The target was a DUF2877 domain-containing protein from Corynebacterium. Its binding site spanned a set of strands, several helices and the loops between them, mixing nonpolar patches with many charged side chains.

Target sequence: MYLRERTVIVRASLVRDDYEIHRHIGVSESLDLAELADVLATCFDLRDEQTPWHFTTTGRLPTSLRVETSRLDPQHLVGEYLGREHAGLNFHWGLWVFQLQTVETYPRDKETPVALCVGGSGSFLGSKFDLTAINAQLTGPDAIDQVLAEVNPEVGALIRRSGVTDLVPLLQAIDVRRECTVDAQVRARLEQLPLETEPRRREAFWACVLGLSCMGGSEMTDEIAGVLFAALGHSGQSGQTGQSAKPRQLCADSLSVLAQCVAAVAPVDRLDVYRVVLRGADAAG

The starting binder was an 86-residue miniprotein of three helices: MEFSEIFRELEKALKKLSDEYDDEDIREFERLLLAVFLFFILFMKRFEDKGGDEDEREKAERLFEEWFEQFLEWLEEYEERKEEEE

Predicted starting complex, target first:
């Protein structure tokens, strides 16, 4: 039995706007408050680095009166204040106040994203809510390079060319380097995928595997793969019906082998199959 | 299903799992949930770019519900494996 460090899902809301402007943010409980302030600045696009900021608690006296405390030490840890359900803090940025409330916590490890915006609404001071841009900035170029160095180089190249960098936190969460239970013979078959040689067909295979890694059905997989294929510029290339073939049709031979490997393991172990495929044969080596 | 309801269902599932399973098992379940949660966010963002087509919204909701049903079936098989180990 082992308890690990936790991710805290925090709802951050602008107090004076009926909480219509908000973000849901997953952060490691091991961040300090200064690091949390940087995450909040990214999520709300707080552009002026010279604007003073601080945190206060939203503590309740025994008489149910709410009392703001003095300014908190920025080196205190997020987990000290937000580590349990319904815990709260106020983040002050200039004259603006954002209420932070813990929604839930989850176990994490070193492969869990340190910070991730998982949703939101509303524009703050004219800055549109742009989830993709926020998460690209929270992930950062060093972390992107680090994650993509752990996968098959073709997967990394596909993600960079597509610009769908939201897949980077997905790959972190999947933890492609995790030790898995897949038999050596099955692993050897998986490491030879994809079988196709044409670049477009190989990219179709990777798009399908990334979709399969979300552990959904064939229709969900097709939707995810289609989004990737469109981002790569492959959609709408046909004046004929066959030229608009779905990604799965372009890599059917490889998907057949993959399906045989998936059928050879218990359903609870399917993610391990996709981990082996995504990291490839010792390419990181 | 509204987006806030999906998030609440994920929270309820994780709370139930934390009462019944070891942290390592829960982490694998959470990786699966996180993966689909990120897909749902990405997919819904493209809906907003298309101007909120009702057919596309209904498709996204159906796909998430189908995924969640598959997740529950996965959980049942995991529980069966765990019972056999007793």
């Amino acid at each position: 039995m082992y308890l690990r460090e936790r991710t805290v899902i925090v709802r951050a809301s602008l107090v004076r706007d009926d909480y219509e402007i908000h973000r849901h943010i997953g952060v490691s409980e091991s961040l300090d408050l200064a690091e949390l302030a940087d995450v909040l600045a990214t999520c709300f696009d707080l552009r002026d680095e010279q604007t003073p900021w601080h945190f206060t608690t939203t503590g309740r006296l025994p008489t149910s009166l709410r009392v703001e405390t003095s300014r908190l030490d920025p080196q205190h840890l997020v987990g000290e204040y937000l580590g349990r359900e319904h815990a709260g803090l106020n983040f002050h940025w200039g004259l603006w106040v954002f209420q932070l409330q813990t929604v839930e916590t989850y176990p994490r490890d070193k492969e869990t994203p340190v910070a991730l915006c998982v949703g939101g609404s509303g524009s703050f001071l004219g800055s549109k809510f742009d989830l993709t841009a926020i998460n690209a900035q929270l992930t950062g170029p060093d972390a992107i390079d680090q994650v993509l160095a752990e996968v098959n180089p073709e997967v990394g190249a596909l993600i960079r060319r597509s610009g769908v960098t939201d897949l980077v936190p997905l790959l972190q969460a999947i933890d492609v380097r995790r030790e898995c239970t897949v038999d050596a013979q099955v692993r050897a078959r998986l490491e030879q995928l994809p079988l196709e040689t044409e670049p477009r067909r190989r990219e179709a295979f990777w798009a399908c595997v990334l979709g399969l890694s979300c552990m959904g059905g064939s229709e969900m997989t097709d939707e995810i793969a289609g989004v990737l294929f469109a981002a790569l510029g492959h959609s709408g290339q046909s004046g004929q019906t066959g030229q608009s073939a779905k990604p799965r049709q372009l890599c059917a031979d490889s998907l057949s082998v993959l399906a045989q490997c998936v059928a050879a393991v218990a359903p609870v172990d399917r993610l391990d199959v996709y981990r082996v495929v995504l990291r490839g044969a010792d390419a990181a080596g | 299903m509204e987006f806030s309801e999906i998030f609440r269902e994920l929270e309820k599932a994780l709370k139930k799992l934390s009462d019944e399973y070891d942290d390592e098992d829960i982490r694998e379940f959470e990786r699966l949930l996180l993966a689909v949660f990120l897909f749902f966010i990405l997919f819904m963002k493209r809906f907003e770019d298309k101007g909120g087509d009702e057919d596309e919204r209904e498709k996204a909701e159906r796909l998430f519900e189908e995924w969640f049903e598959q997740f529950l079936e996965w959980l049942e098989e995991y529980e069966e494996r765990k019972e056999e180990e007793e």

None of these binders was made or assayed, so every structure and outcome here was computed rather than measured.

## Trial 1: positions 41, 67 and 74

Changing the binder's I to N at position 41, W to R at position 67 and W to M at position 74 was predicted to be strongly deleterious. I41 had rested on target V118 and W74 on V268, while W67 had packed against M220 and hydrogen-bonded to the backbone of C214. The variant could not be placed reliably. Losing so much nonpolar surface probably hurt, though no single change could be blamed.

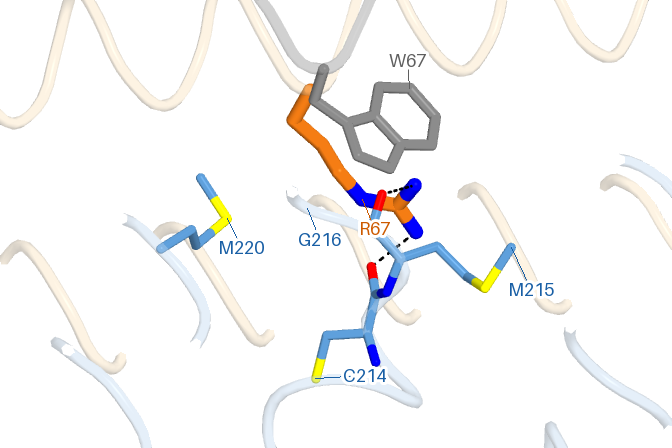
W to R at position 67 near target C214, M215 and M220, with the old side chain gray, the new one orange and target residues blue. The close-ups each come from a single predicted structure, whose polar contacts are dashed; the text follows the consensus of the predictions, so the two can differ.

## Trial 2: positions 46, 78 and 81

R to K at position 46, Y to G at position 78 and R to K at position 81 were together computed to be unfavorable. Binder R46 had only grazed the target, but Y78 and R81 had covered target V268, and R81 had formed a salt bridge with D269. No dependable pose emerged. Glycine, which lacks a side chain and destabilizes helices, was a plausible cause.

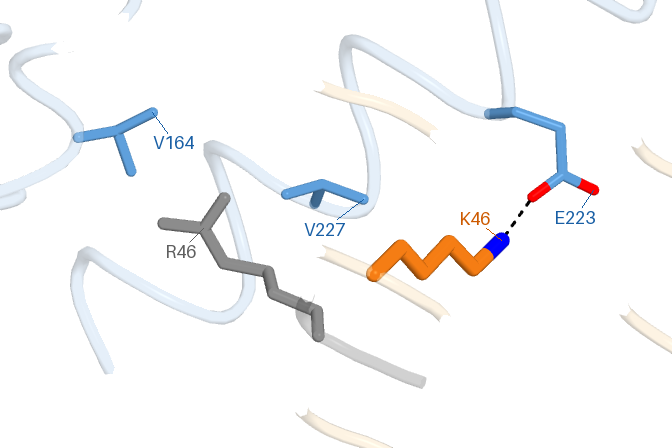
R to K at position 46, with target V164, E223 and V227.

## Trial 3: positions 31 and 63

R to F at position 31 with L to Q at position 63 was expected to reduce affinity sharply. Binder R31 had paired with target D109 and hydrogen-bonded to the A173 backbone, neither of which a phenylalanine side chain can do. L63 had lain against target E219 and M220, where polar glutamine may have fitted less well. The new binding mode was uncertain.

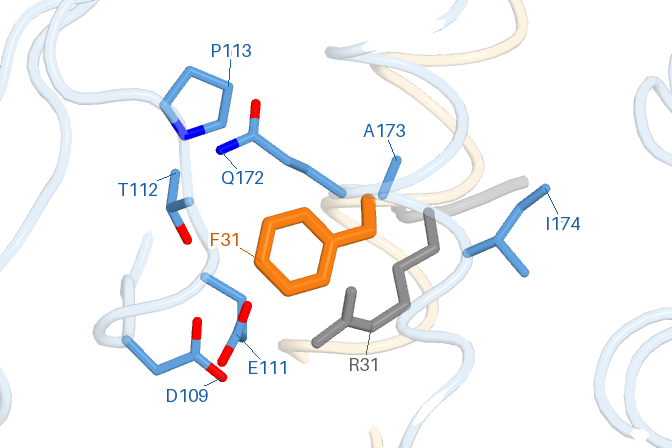
R to F at position 31, with target D109, T112 and A173.

## Trial 4: positions 27 and 81

Two charge reversals, R to D at position 27 and R to E at position 81, were predicted to be deleterious. Binder R27 had touched target P107 and D109, and R81 had paired with D269. The new contacts were unresolved, but each change risked setting one acid beside another.

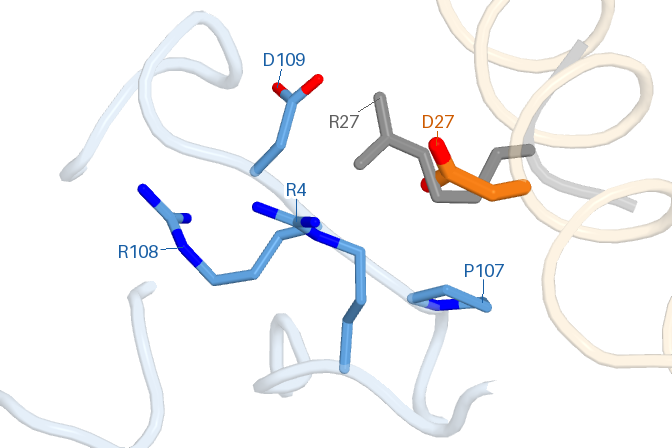
R to D at position 27, laid onto the earlier design's pose, with target R4, P107 and D109.

## Trial 5: positions 25 and 27

D to K at position 25 and R to Y at position 27 were expected to enhance affinity. Binder D25 had made no lasting contact, whereas K25 formed a salt bridge with target D269 and a hydrogen bond to the V268 backbone, despite lying near R275. Y27 kept arginine's packing on target P107 and D109, and replaced a likely repulsion from R4 with packing and a hydrogen bond. Better charge matching apparently outweighed some contacts lost from the binder's first helix. This became the best design so far.

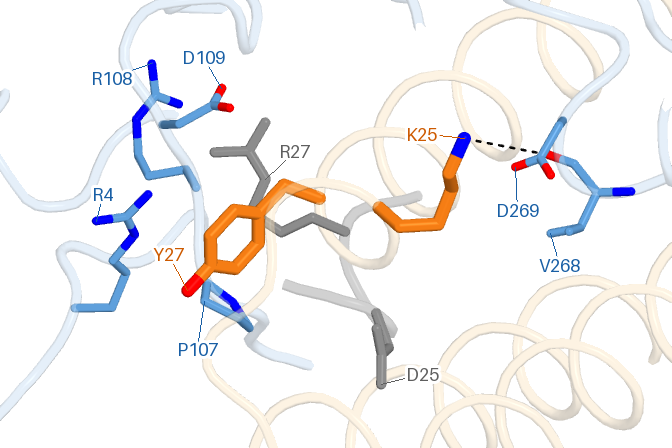
R to Y at position 27 and D to K at position 25, with target R4, P107, D109, V268 and D269.

## Trial 6: positions 30, 32 and 77

The combination of E to K at position 30, L to I at position 32 and E to K at position 77 was predicted to be neutral. Binder position 30 let go of target Y106 and P107, position 32 moved from M215 to L271, and position 77 gave up most of its contact with P267 and V268. New packing by the first helix in the shifted pose may have compensated. The changes were not kept.

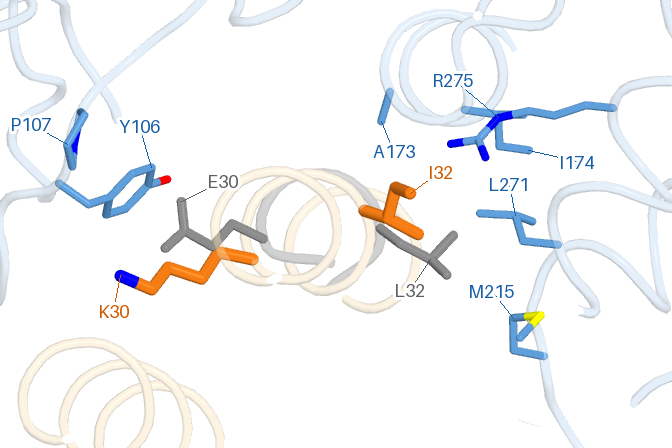
L to I at position 32 and E to K at position 30, with target Y106, P107, M215 and L271.

## Trial 7: positions 24 and 35

E to P at position 24 plus A to R at position 35 was computed to be unfavorable. Proline removed a salt bridge to target R178. Where binder A35 had sat against L170, arginine reached target D109 and E111, but the binder moved and its Y27 lost hold of R4 and P107. The new salt bridges seemingly did not repay those losses.

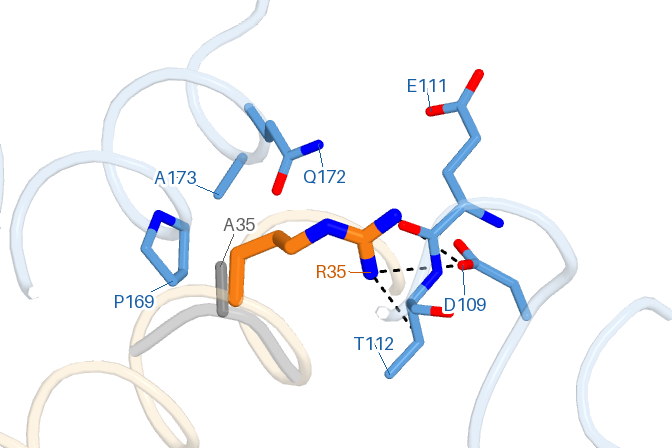
A to R at position 35, with the old binder laid onto the new pose near target D109, E111 and A173.

## Trial 8: positions 4, 28 and 47

S to Y at position 4, E to Q at position 28 and F to A at position 47 were predicted to be beneficial. Binder E28 had formed salt bridges with target R178 and R275. Glutamine, whose amide both donates and accepts hydrogen bonds, instead bonded to D272 and R275 and leaned on V268. As the pose adjusted, binder Y27 left target R4 for D175 and R178, and K25 packed against V268. Positions 4 and 47 had no stable contacts before or after, though indirect contributions remained possible. All three changes were carried forward.

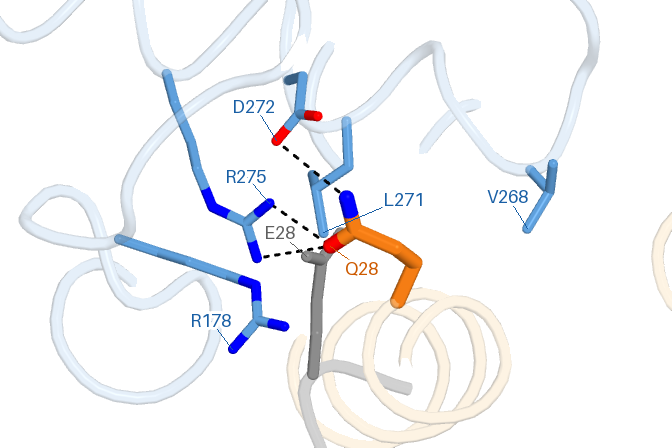
E to Q at position 28, with target R178, V268, D272 and R275.

## Trial 9: positions 24 and 59

A large reduction in affinity was expected from E to L at position 24 with K to A at position 59. Binder E24 had paired with target R178, and K59 with E223. Nonpolar replacements could sustain neither salt bridge, and no trustworthy pose was found, suggesting that one or both pairs helped to position the binder.

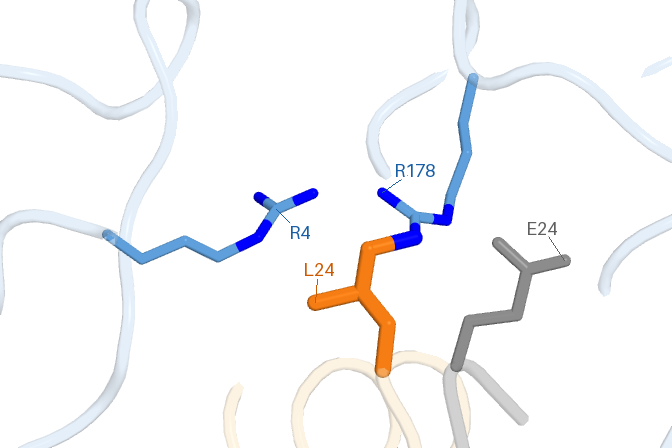
E to L at position 24, with target R4 and R178.

## Trial 10: positions 41 and 63

I to F at position 41 and L to Y at position 63 were expected to leave affinity about unchanged. Binder I41 had no consistent partner in the best design so far, while F41 reached target V118 and L131. Y63 retained leucine's contacts with E219 and M220 and added E223, on which binder K59 stopped packing. The rings seemed to fit without a net advantage and were not retained.

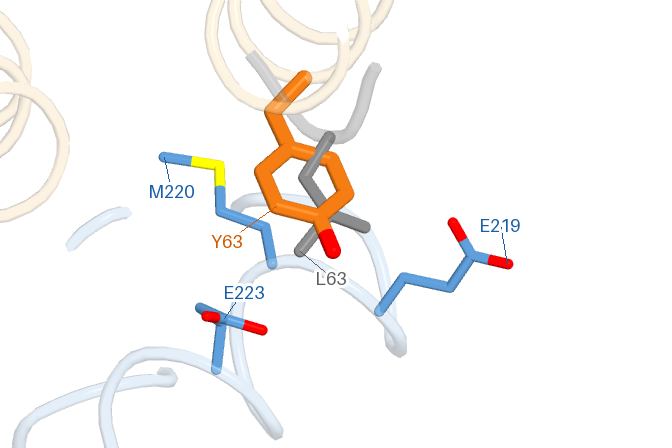
L to Y at position 63, with target E219, M220 and E223.

## Trial 11: positions 15 and 39

K to R at position 15 together with F to L at position 39 was computed to be favorable. Unlike the lysine, binder R15 engaged the target, hydrogen-bonding to T105 and packing on R6 and R84. Flat arginine groups can stack despite their like charges. L39 kept phenylalanine's contacts with target C214 and I224 but lost L167 and L170. The pose shifted, perhaps eased by the smaller side chain, although either change could have supplied the gain. Both entered the best design so far.

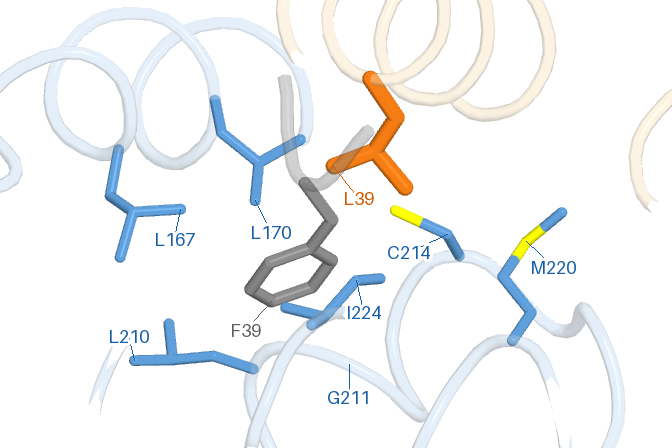
F to L at position 39, with target L167, L170, C214 and I224.

## Trial 12: positions 26 and 60

I to L at position 26 and A to L at position 60 were predicted to be highly deleterious. Binder position 26 stayed out of contact, while L60 reached target E223, which alanine had not. The binder moved, breaking its K25 packing on V268 and its Y27 contacts with D175 and R178. Added bulk or altered packing between the binder's helices may have displaced it.

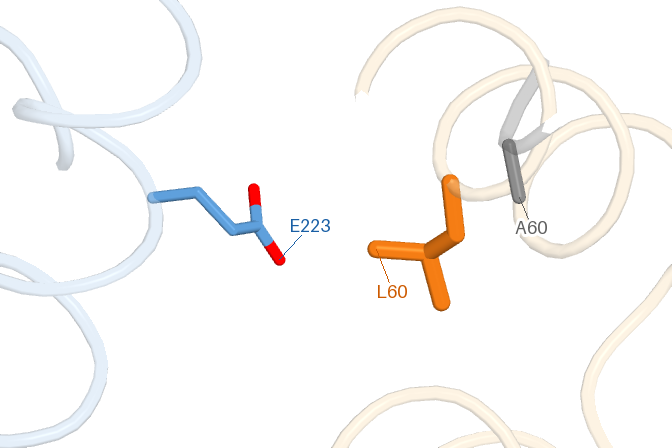
A to L at position 60, with target E223.

## Trial 13: positions 41 and 67

Affinity was expected to fall with I to L at position 41 and W to S at position 67. Binder position 41 traded target H24 for L131, and the hydrogen bond from position 67 moved from the backbone of C214 to that of G216. Binder L34 and V36 also lost their packing on A173 and C214. Serine's hydrogen bond was probably an incomplete substitute for the large ring.

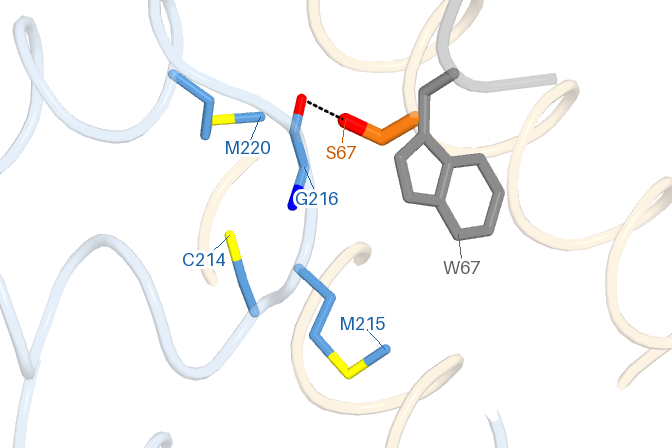
W to S at position 67, with target C214, G216 and M220.

## Trial 14: positions 32 and 35

L to I at position 32 with A to R at position 35 was computed to be very unfavorable. Binder I32 kept target M215 but exchanged C214 for V268. A35 had only brushed the surface around target L170, A173 and I174, whereas arginine pressed against it and hydrogen-bonded to S213 and the L170 backbone. These added contacts did not explain the result. Confining a large, charged group among nonpolar residues may have been costly.

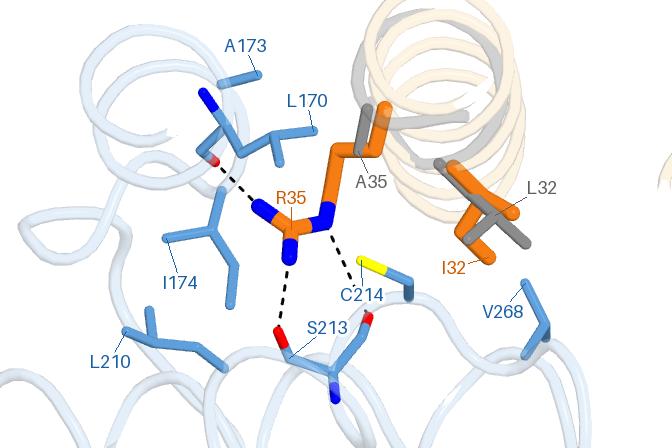
A to R at position 35 and L to I at position 32, with the old binder laid onto the new pose near target L170, A173, S213 and V268.

## Trial 15: positions 30, 46 and 59

E to K at position 30, R to A at position 46 and K to E at position 59 were expected to reduce affinity greatly. Binder R46 and K59 had both formed salt bridges with target E223. These disappeared, E59 sat near the similarly charged target E219, and packing on P107 and V227 was lost as the pose changed. Since K30 had been tolerated in trial 6, the mismatch with this acidic patch seemed the likelier cause.

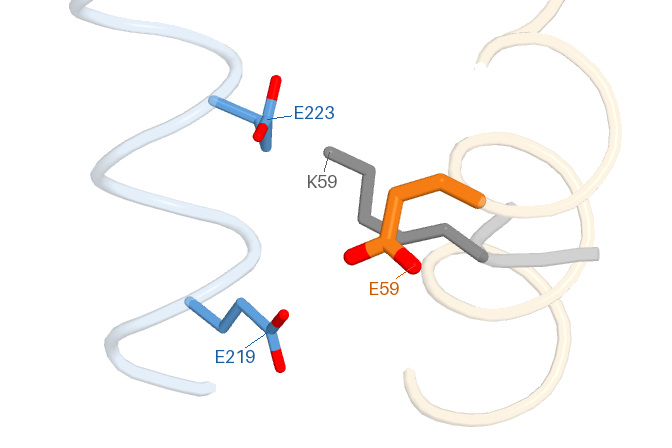
K to E at position 59, with target E219 and E223.

## Trial 16: positions 43, 49 and 63

F to L at position 43, D to L at position 49 and L to I at position 63 were predicted to be neutral. Binder L43 kept target E223 but lost I224, position 49 remained unengaged, and I63 added E223 to its contacts with E219 and M220. Nonpolar character was preserved at both contacting positions, which probably explained the tolerance. These changes were not adopted.

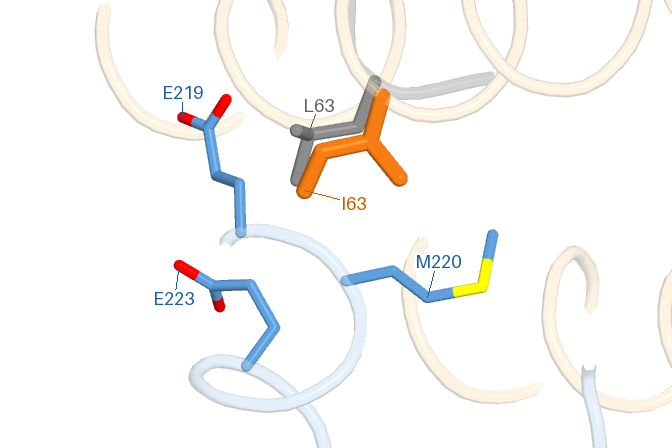
L to I at position 63, with target E219, M220 and E223.

## What this target wants

The best design overall came from trial 11 and was predicted to be far more favorable than the start. It carried S to Y at position 4, K to R at position 15, D to K at position 25, R to Y at position 27, E to Q at position 28, F to L at position 39 and F to A at position 47.

Final sequence: MEFYEIFRELEKALRKLSDEYDDEKIYQFERLLLAVFLLFILFMKRAEDKGGDEDEREKAERLFEEWFEQFLEWLEEYEERKEEEE

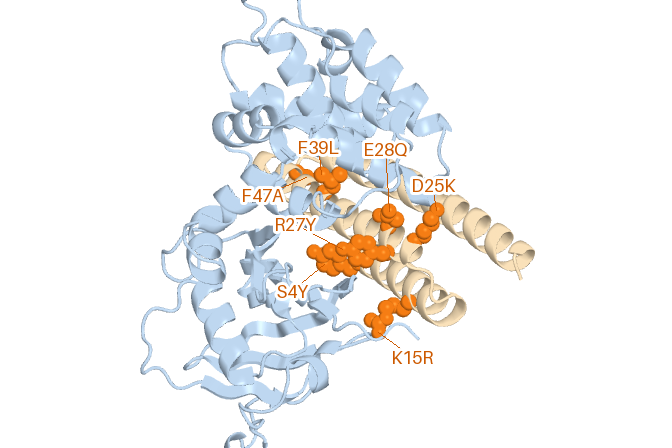
The final complex, with the target pale blue, the binder pale orange and side chains that differ from the start as orange spheres.

In the confidently modelled final complex, the binder's second helix carried the center of the interface. Its nonpolar L32, V36 and L39 gathered around target C214, while L34, F37 and L38 reached the strands. From the first helix, R15 hydrogen-bonded to target T105, and Y4, unengaged when introduced, bonded to R11 and H24.

Around this center, the predictions favored polar side chains matched to their neighbors: an acid at binder position 24 for target R178, lysine at 25 for D269, tyrosine at 27 for D175, glutamine at 28 for D272 and R275, and basic residues at 46 and 59 for E223. They also favored keeping binder R31 and the aromatic W67, W74 and Y78, while position 63 accepted leucine, isoleucine or tyrosine.

The predictions disfavored designs that replaced alanine with a bulky residue at 35 or 60, removed the salt bridges to target E223, or set acids beside the target's acidic patches. Because every trial combined changes, each preference for a single position remained an inference.